An aspartate at the head of a short, proline-containing loop is the most distinctive residue of the site considered here, on a virion structural protein. The binder set against it is a helical minibinder of 84 residues. All complexes are modeled, so every structure and binding outcome below is a prediction rather than a measurement.

Target sequence: MFTKLVIKQNGYQYLKDNVTVAHLCKNPSAADSLATIQSKSIATTPLAGTDVSFSASGNDLLVTINGKSGIDPSGVAASTDDIQIVYCSASEVLVSVDANDRDITNEDGDTVDIPAAQIYVREISAV

Starting binder sequence: SEAERLYRELLSDLRRIARESSSLEDFKRKAGKYHFKRSKAFKEAGGNPAMMQIISKEAKRDAAVEFFGITEEEFEAFLERKAQ

The predicted pose of the binder on its target:
Amino acid sequence: MFTKLVIKQNGYQYLKDNVTVAHLCKNPSAADSLATIQSKSIATTPLAGTDVSFSASGNDLLVTINGKSGIDPSGVAASTDDIQIVYCSASEVLVSVDANDRDITNEDGDTVDIPAAQIYVREISAV
Amino acid sequence: SEAERLYRELLSDLRRIARESSSLEDFKRKAGKYHFKRSKAFKEAGGNPAMMQIISKEAKRDAAVEFFGITEEEFEAFLERKAQ
């Protein structure tokens, strides 16, 4: 069984075509609404489709999403929180990726970064 | 509009913060702490954090340019150095 890269890309083309924002979120859930994700956001940055790129990694599709630095936080987190980057459109929650845990504070006006993300779309095994 | 009202409120406060700041570095620190308080309250009231981020960044830049007599490019370069 094989899947051509263009087929793997079509799902993530929707991400590229619609993304407007990234949220660094505390403890997001797959069932969370956009409003819930917004309330869980501790740092927010605008994004655009130009921040999403596609490349081949062998037979896998690699989706790369640019990071942003120097973001003023809107909340705090401890290293024990489940921190994820949640990518959204104006109306939808689109995809999340795990972020590296770290303490996030607002001591002395410190900023945070939202790191670049890599998503591998791999071949699904037939049964 | 909500965006215009938010901008004017943030700019008014950030102008005051700039006047009270001893340096551009001090302004960046105080503006960041101000953003944390305002964005947290805005989010708790159901406000859109993407809108807050865009408008807060614009207001902070405009206050800094006005008060410190620097260009937008100089302010953005300053912020870039501090993010590293």
């Amino acid at each position: 069984m094989f899947t051509k890269l263009v087929i793997k890309q079509n799902g993530y083309q929707y991400l590229k075509d619609n993304v407007t924002v990234a949220h660094l979120c505390k403890n997001p859930s797959a069932a969370d609404s956009l409003a819930t994700i917004q309330s869980k956001s501790i740092a927010t940055t605008p994004l655009a489709g130009t921040d999403v790129s596609f490349s081949a990694s062998g037979n896998d599709l690699l989706v790369t999403i640019n990071g942003k630095s120097g973001i003023d936080p809107s909340g705090v987190a401890a290293s024990t929180d489940d921190i994820q980057i949640v990518y959204c459109s104006a109306s939808e929650v689109l995809v999340s990726v795990d972020a590296n845990d770290r303490d996030i504070t607002n001591e002395d006006g410190d900023t945070v970064d939202i790191p670049a993300a890599q998503i591998y779309v791999r071949e699904i095994s037939a049964v | 509009s909500e965006a215009e009202r938010l901008y004017r409120e943030l700019l008014s406060d950030l102008r005051r913060i700039a006047r009270e700041s001893s340096s551009l570095e001090d302004f960046k620190r105080k503006a960041g702490k101000y953003h944390f308080k305002r964005s947290k309250a805005f989010k708790e009231a159901g406000g859109n954090p993407a809108m807050m981020q865009i408008i807060s960044k614009e207001a902070k830049r405009d206050a800094a340019v006005e008060f410190f007599g620097i260009t937008e490019e100089e302010f953005e370069a300053f912020l870039e150095r501090k993010a590293q």

In the starting model that aspartate, target D72, forms a salt bridge with binder K60 and packs against binder H35. From the binder's second helix, F36 lies across target P73, S74, G75, V76 and N106, while K43 touches target Q38 and S39 and hydrogen-bonds to the backbone of S41 and S74. On the third helix, P49 meets target H23, Q38 and T44. Each mutant is compared with the parent sequence, the best design up to that point, and mutations always refer to the binder.

The mutant F36W/K60Y ranks far lower than the parent sequence. It enlarges the ring lying on the target's P73–V76 loop and removes the charge that pairs with D72. No reliable complex emerges, and the two effects cannot be separated.

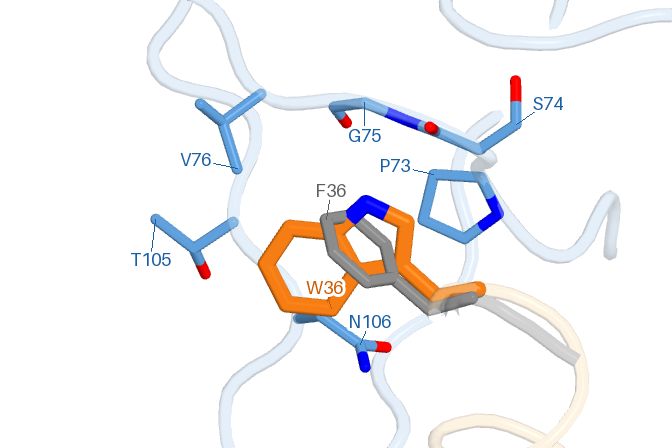
F36W laid onto the parent's pose near target P73–V76, T105 and N106, with the old side chain gray, the new one orange and target residues blue. Dashes in these pictures mark polar contacts in a single prediction; the description keeps to bonds found in a majority of the models.

F36D/Q53K is computed to be strongly unfavorable, and its pose is uncertain. A carboxylate plausibly suits the uncharged patch under F36 poorly, but the lysine, replacing a third-helix glutamine that only grazes target T44, P46, I71 and D72, may also contribute.

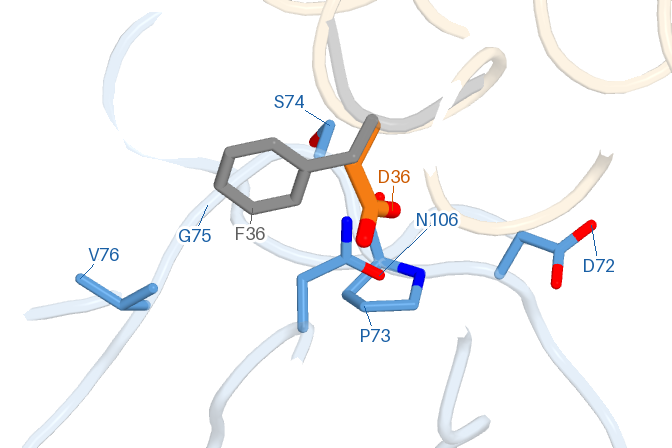
F36D superimposed on the parent's pose, with target D72–V76 and N106.

With F36Y/K60H, the model finds binding much less likely and settles on no dependable pose. Tyrosine adds only a hydroxyl to the ring, while histidine is shorter than lysine and mostly neutral, a poor substitute in the salt bridge to target D72. Either change could be responsible.

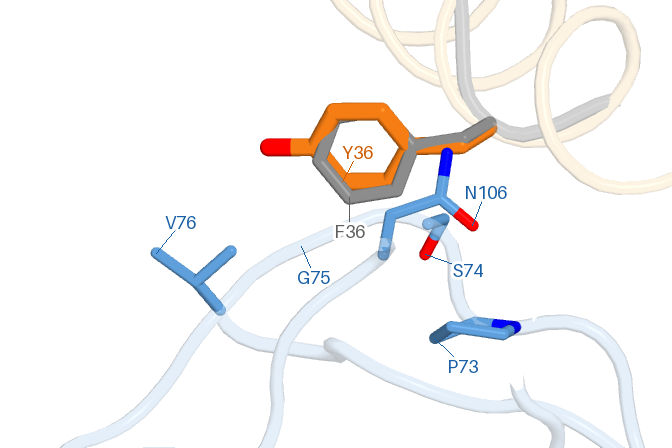
F36Y placed on the parent's pose beside target P73–V76 and N106.

Q53H alone ranks lower. The histidine makes more contact than the glutamine, hydrogen-bonding to the backbone of target T44 and packing against T45 and P46, but binder A50 loses touch with target V21. The ring may be too bulky for the third helix to sit closely.

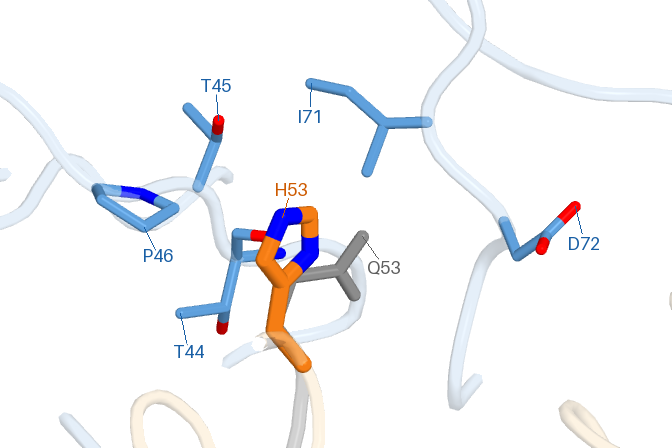
Q53H with target T44–P46, I71 and D72.

K43Y is also computed to be unfavorable. Tyrosine merely brushes target T44 and S74, giving up the lysine's packing and both backbone hydrogen bonds. The pose shifts: binder K28 gains contacts with target D108–D110, while binder K33, P49 and A50 lose theirs with D108, Q38 and V21, respectively. A rigid ring apparently cannot stand in for a flexible, amine-tipped chain here.

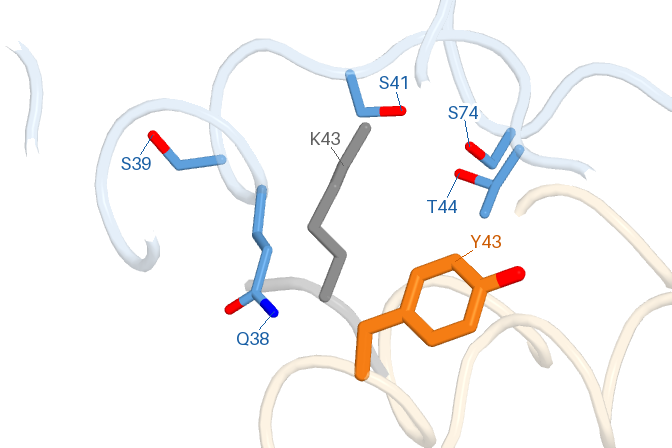
K43Y among target Q38, S39, S41, T44 and S74.

F36M/Q53Y is less likely to bind, by the model. Methionine keeps position 36 hydrophobic but lacks a flat face for the target loop, and tyrosine puts a large ring near target T44. Without a trustworthy pose, neither explanation can be checked.

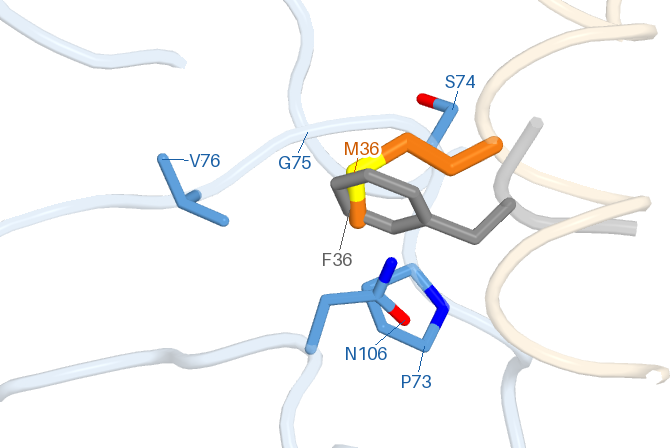
F36M against target P73–V76 and N106.

A far lower rank follows from E44T/P49V, which also fails to dock convincingly. Binder E44 has no persistent target contact, whereas P49 packs against three target residues. That makes the proline the likelier cause, although a β-branched threonine could also weaken the second helix.

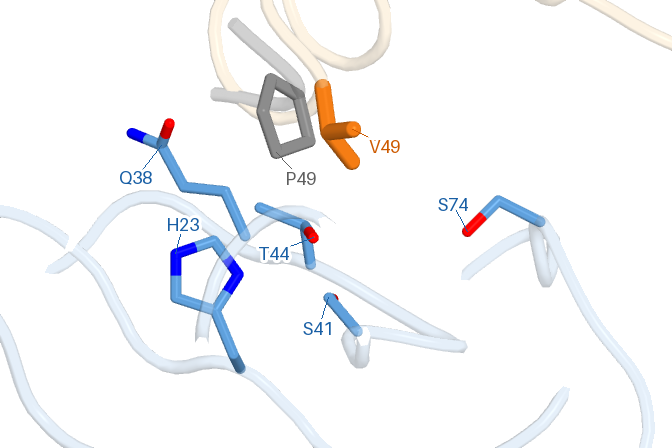
P49V overlaid on the parent's pose, with target H23, Q38, S41, T44 and S74.

R29E/K43R is computed to be highly unfavorable and leaves the binder's placement unresolved. Binder R29 rests on target D108, so glutamate there would bring like charges together. Arginine preserves the charge at position 43, but its broad tip may not fit the backbone contacts that lysine makes.

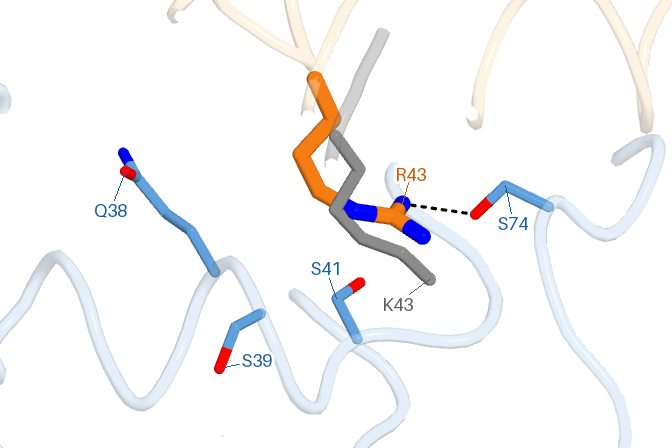
K43R near target Q38, S39, S41 and S74.

R29T/P49Y likewise ranks far lower, with no credible pose. Threonine removes the long, positive side chain beside target D108, and tyrosine demands much more room than proline against target H23, Q38 and T44. The blame cannot be apportioned.

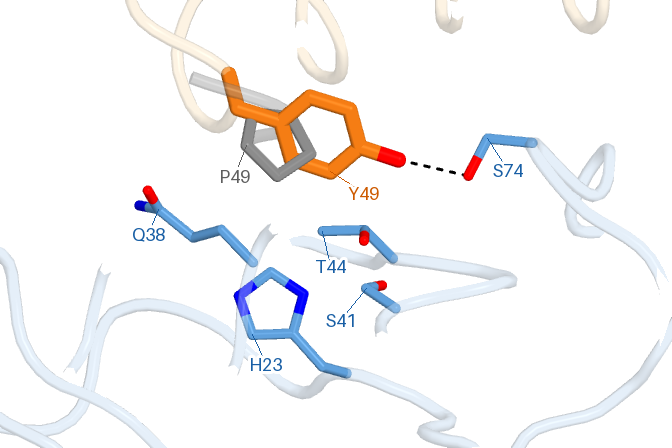
P49Y with target H23, Q38, S41, T44 and S74.

Q53S ranks higher and becomes the parent sequence. Serine packs against target T44 and hydrogen-bonds to its backbone, although binder K43 loses its contact with target Q38 and its bond to S74. Because histidine also bonds to the T44 backbone yet ranks lower, the advantage probably lies in making that bond with a small side chain.

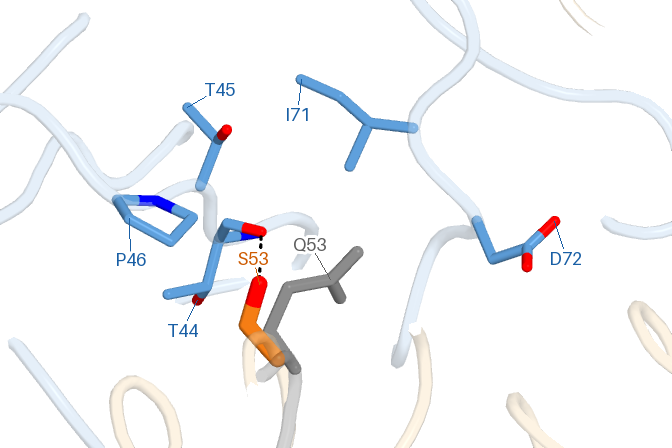
Q53S beside target T44–P46, I71 and D72.

Adding K40V/K57F is computed to be favorable, and both mutations are carried forward. Valine only skims target S74, as the lysine did, and position 57 has no lasting target contact before or after. Binder K43 regains its bond to the S74 backbone, while P49 loses contact with target T44. These small shifts do not clearly explain the gain.

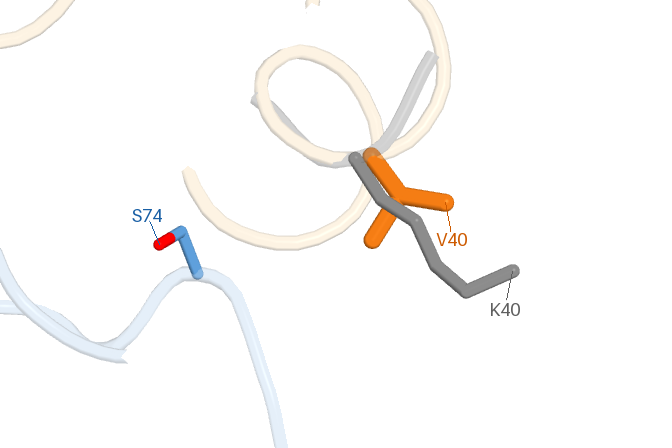
K40V next to target S74.

V40M/P49V makes binding much less likely, by the model. Methionine adds only a glancing contact with target G75. Valine at position 49 keeps target Q38 but loses H23, and neighboring binder N48 loses a hydrogen bond to Q38. Proline's compact ring may set the local geometry for both contacts, though its effect is not isolated.

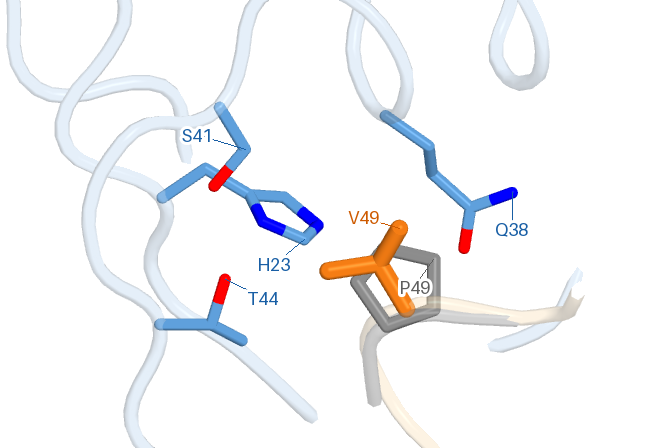
P49V facing target H23, Q38, S41 and T44.

F36Q/P49E ranks far below the parent sequence and yields no well-defined complex. Two nonpolar rings, one on the target's P73–V76 loop and one against H23 and Q38, give way to flexible polar chains, which presumably pack less well.

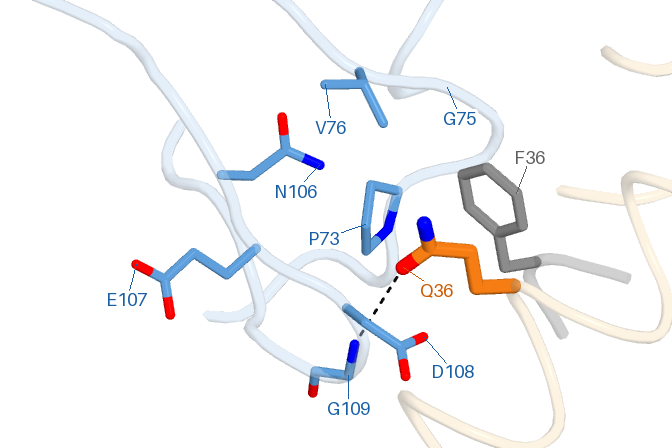
F36Q with target P73, G75, V76 and N106–G109.

K28Q/K33P, both on the second helix, is more likely to bind, by the model, and joins the parent sequence. Where K28 now only grazes target G109 and T111, glutamine packs on G109 and hydrogen-bonds to its backbone and to D72, linking two target loops. Proline gives up the packing of K33 on target D108 and just brushes N106 and G109. The binder's fourth helix gains contacts, L79 with target G70 and T111 and E80 with S69. In exchange, binder F36 loses target P73, and binder K43 and N48 lose their bonds to S74 and Q38. The glutamine's bonds are an appealing explanation, but proline may reshape the helix, so the credit belongs to the pair.

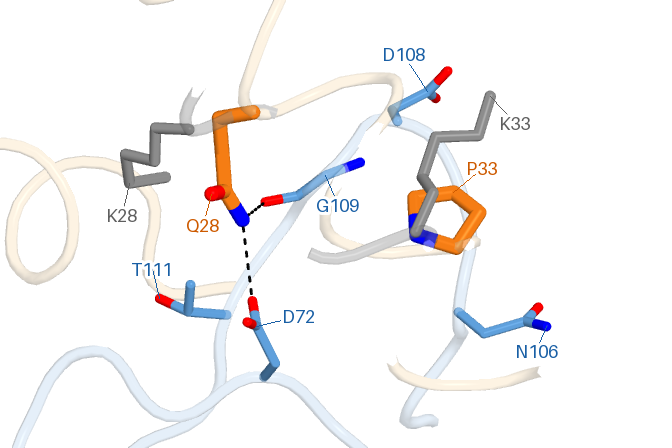
K28Q and K33P with target D72, N106, D108, G109 and T111.

F36W/A83G is computed to be unfavorable. Tryptophan keeps the phenylalanine's packing and adds a hydrogen bond to the backbone of target S74, while glycine, in the binder's tail, retains the backbone bond to target T111. However, binder S39 leaves target S74, and binder K43 and Q84 lose bonds to target S41 and T105. The larger ring may displace its neighbors, or the glycine may loosen the tail.

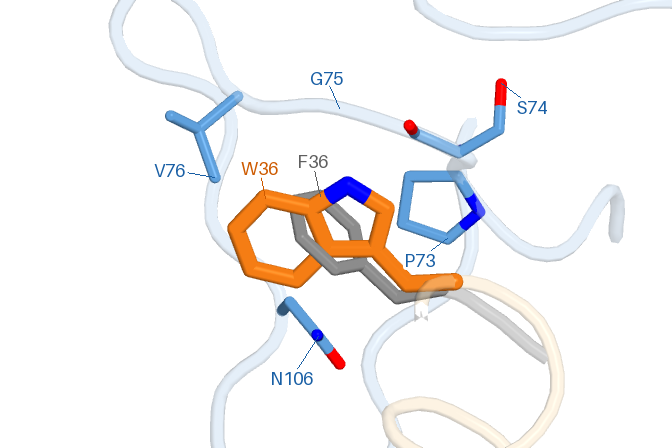
F36W over target P73–V76 and N106.

F36G on its own ranks far lower, and the model can no longer place the binder with confidence. Glycine removes the ring covering target S74, G75, V76 and N106, and also forms helices poorly. With no second mutation involved, this directly supports the importance of F36.

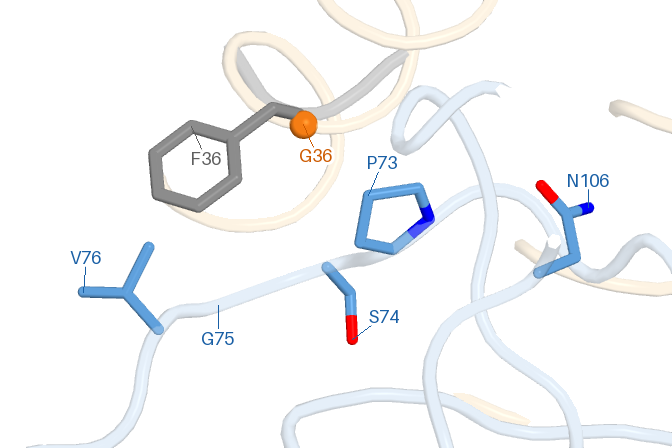
F36G alongside target P73–V76 and N106.

On the present parent sequence, K43Y is computed to be strongly unfavorable. Tyrosine packs against target S74 but forfeits the lysine's contact with target S39 and its hydrogen bond to the S41 backbone. Both backgrounds thus suggest that aromatic packing does not repay the lost polar contact.

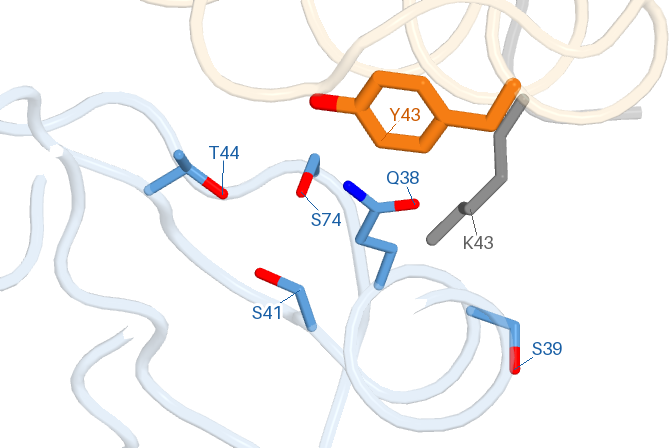
K43Y in the updated parent sequence, with target Q38, S39, S41, T44 and S74.

The best design overall carries K28Q/K33P/K40V/Q53S/K57F. It ranks far higher than the starting binder, and its interface is predicted with confidence.

Final binder sequence: SEAERLYRELLSDLRRIARESSSLEDFQRKAGPYHFKRSVAFKEAGGNPAMMSIISFEAKRDAAVEFFGITEEEFEAFLERKAQ

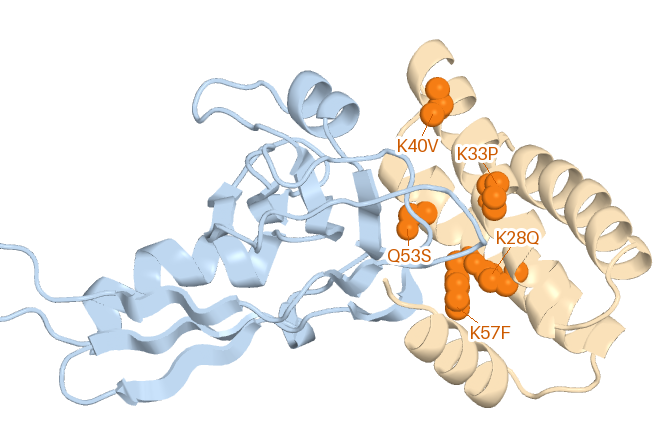
The whole final complex, with the target pale blue, the binder pale orange and side chains that differ from the start as orange spheres.

Against this target, the predictions favor phenylalanine at binder position 36, lying on target S74–V76 and N106. Every mutant that replaces it ranks lower, though only glycine is tested alone. They favor lysine at position 43, reaching the backbone of target S41, and a small hydrogen-bonding residue at position 53, where serine meets target T44. Proline at position 49, against target H23 and Q38, appears worth keeping, as do R29 beside target D108 and K60 paired with D72, although all three are changed only in double mutants.

The model also favors glutamine at position 28, spanning target D72 and G109, together with proline at 33, and the V40/F57 pair for reasons that remain unclear. In the final complex, binder A50 and I54 add nonpolar packing on target V21 and P46, while binder L79 and K82–Q84 make backbone hydrogen bonds to target T111, and K82 pairs with D110. The changes the predictions disfavor most clearly are removing the ring at position 36 and introducing one at 43 or 53. Extra contacts at a mutated position are a poor guide when neighboring residues lose theirs.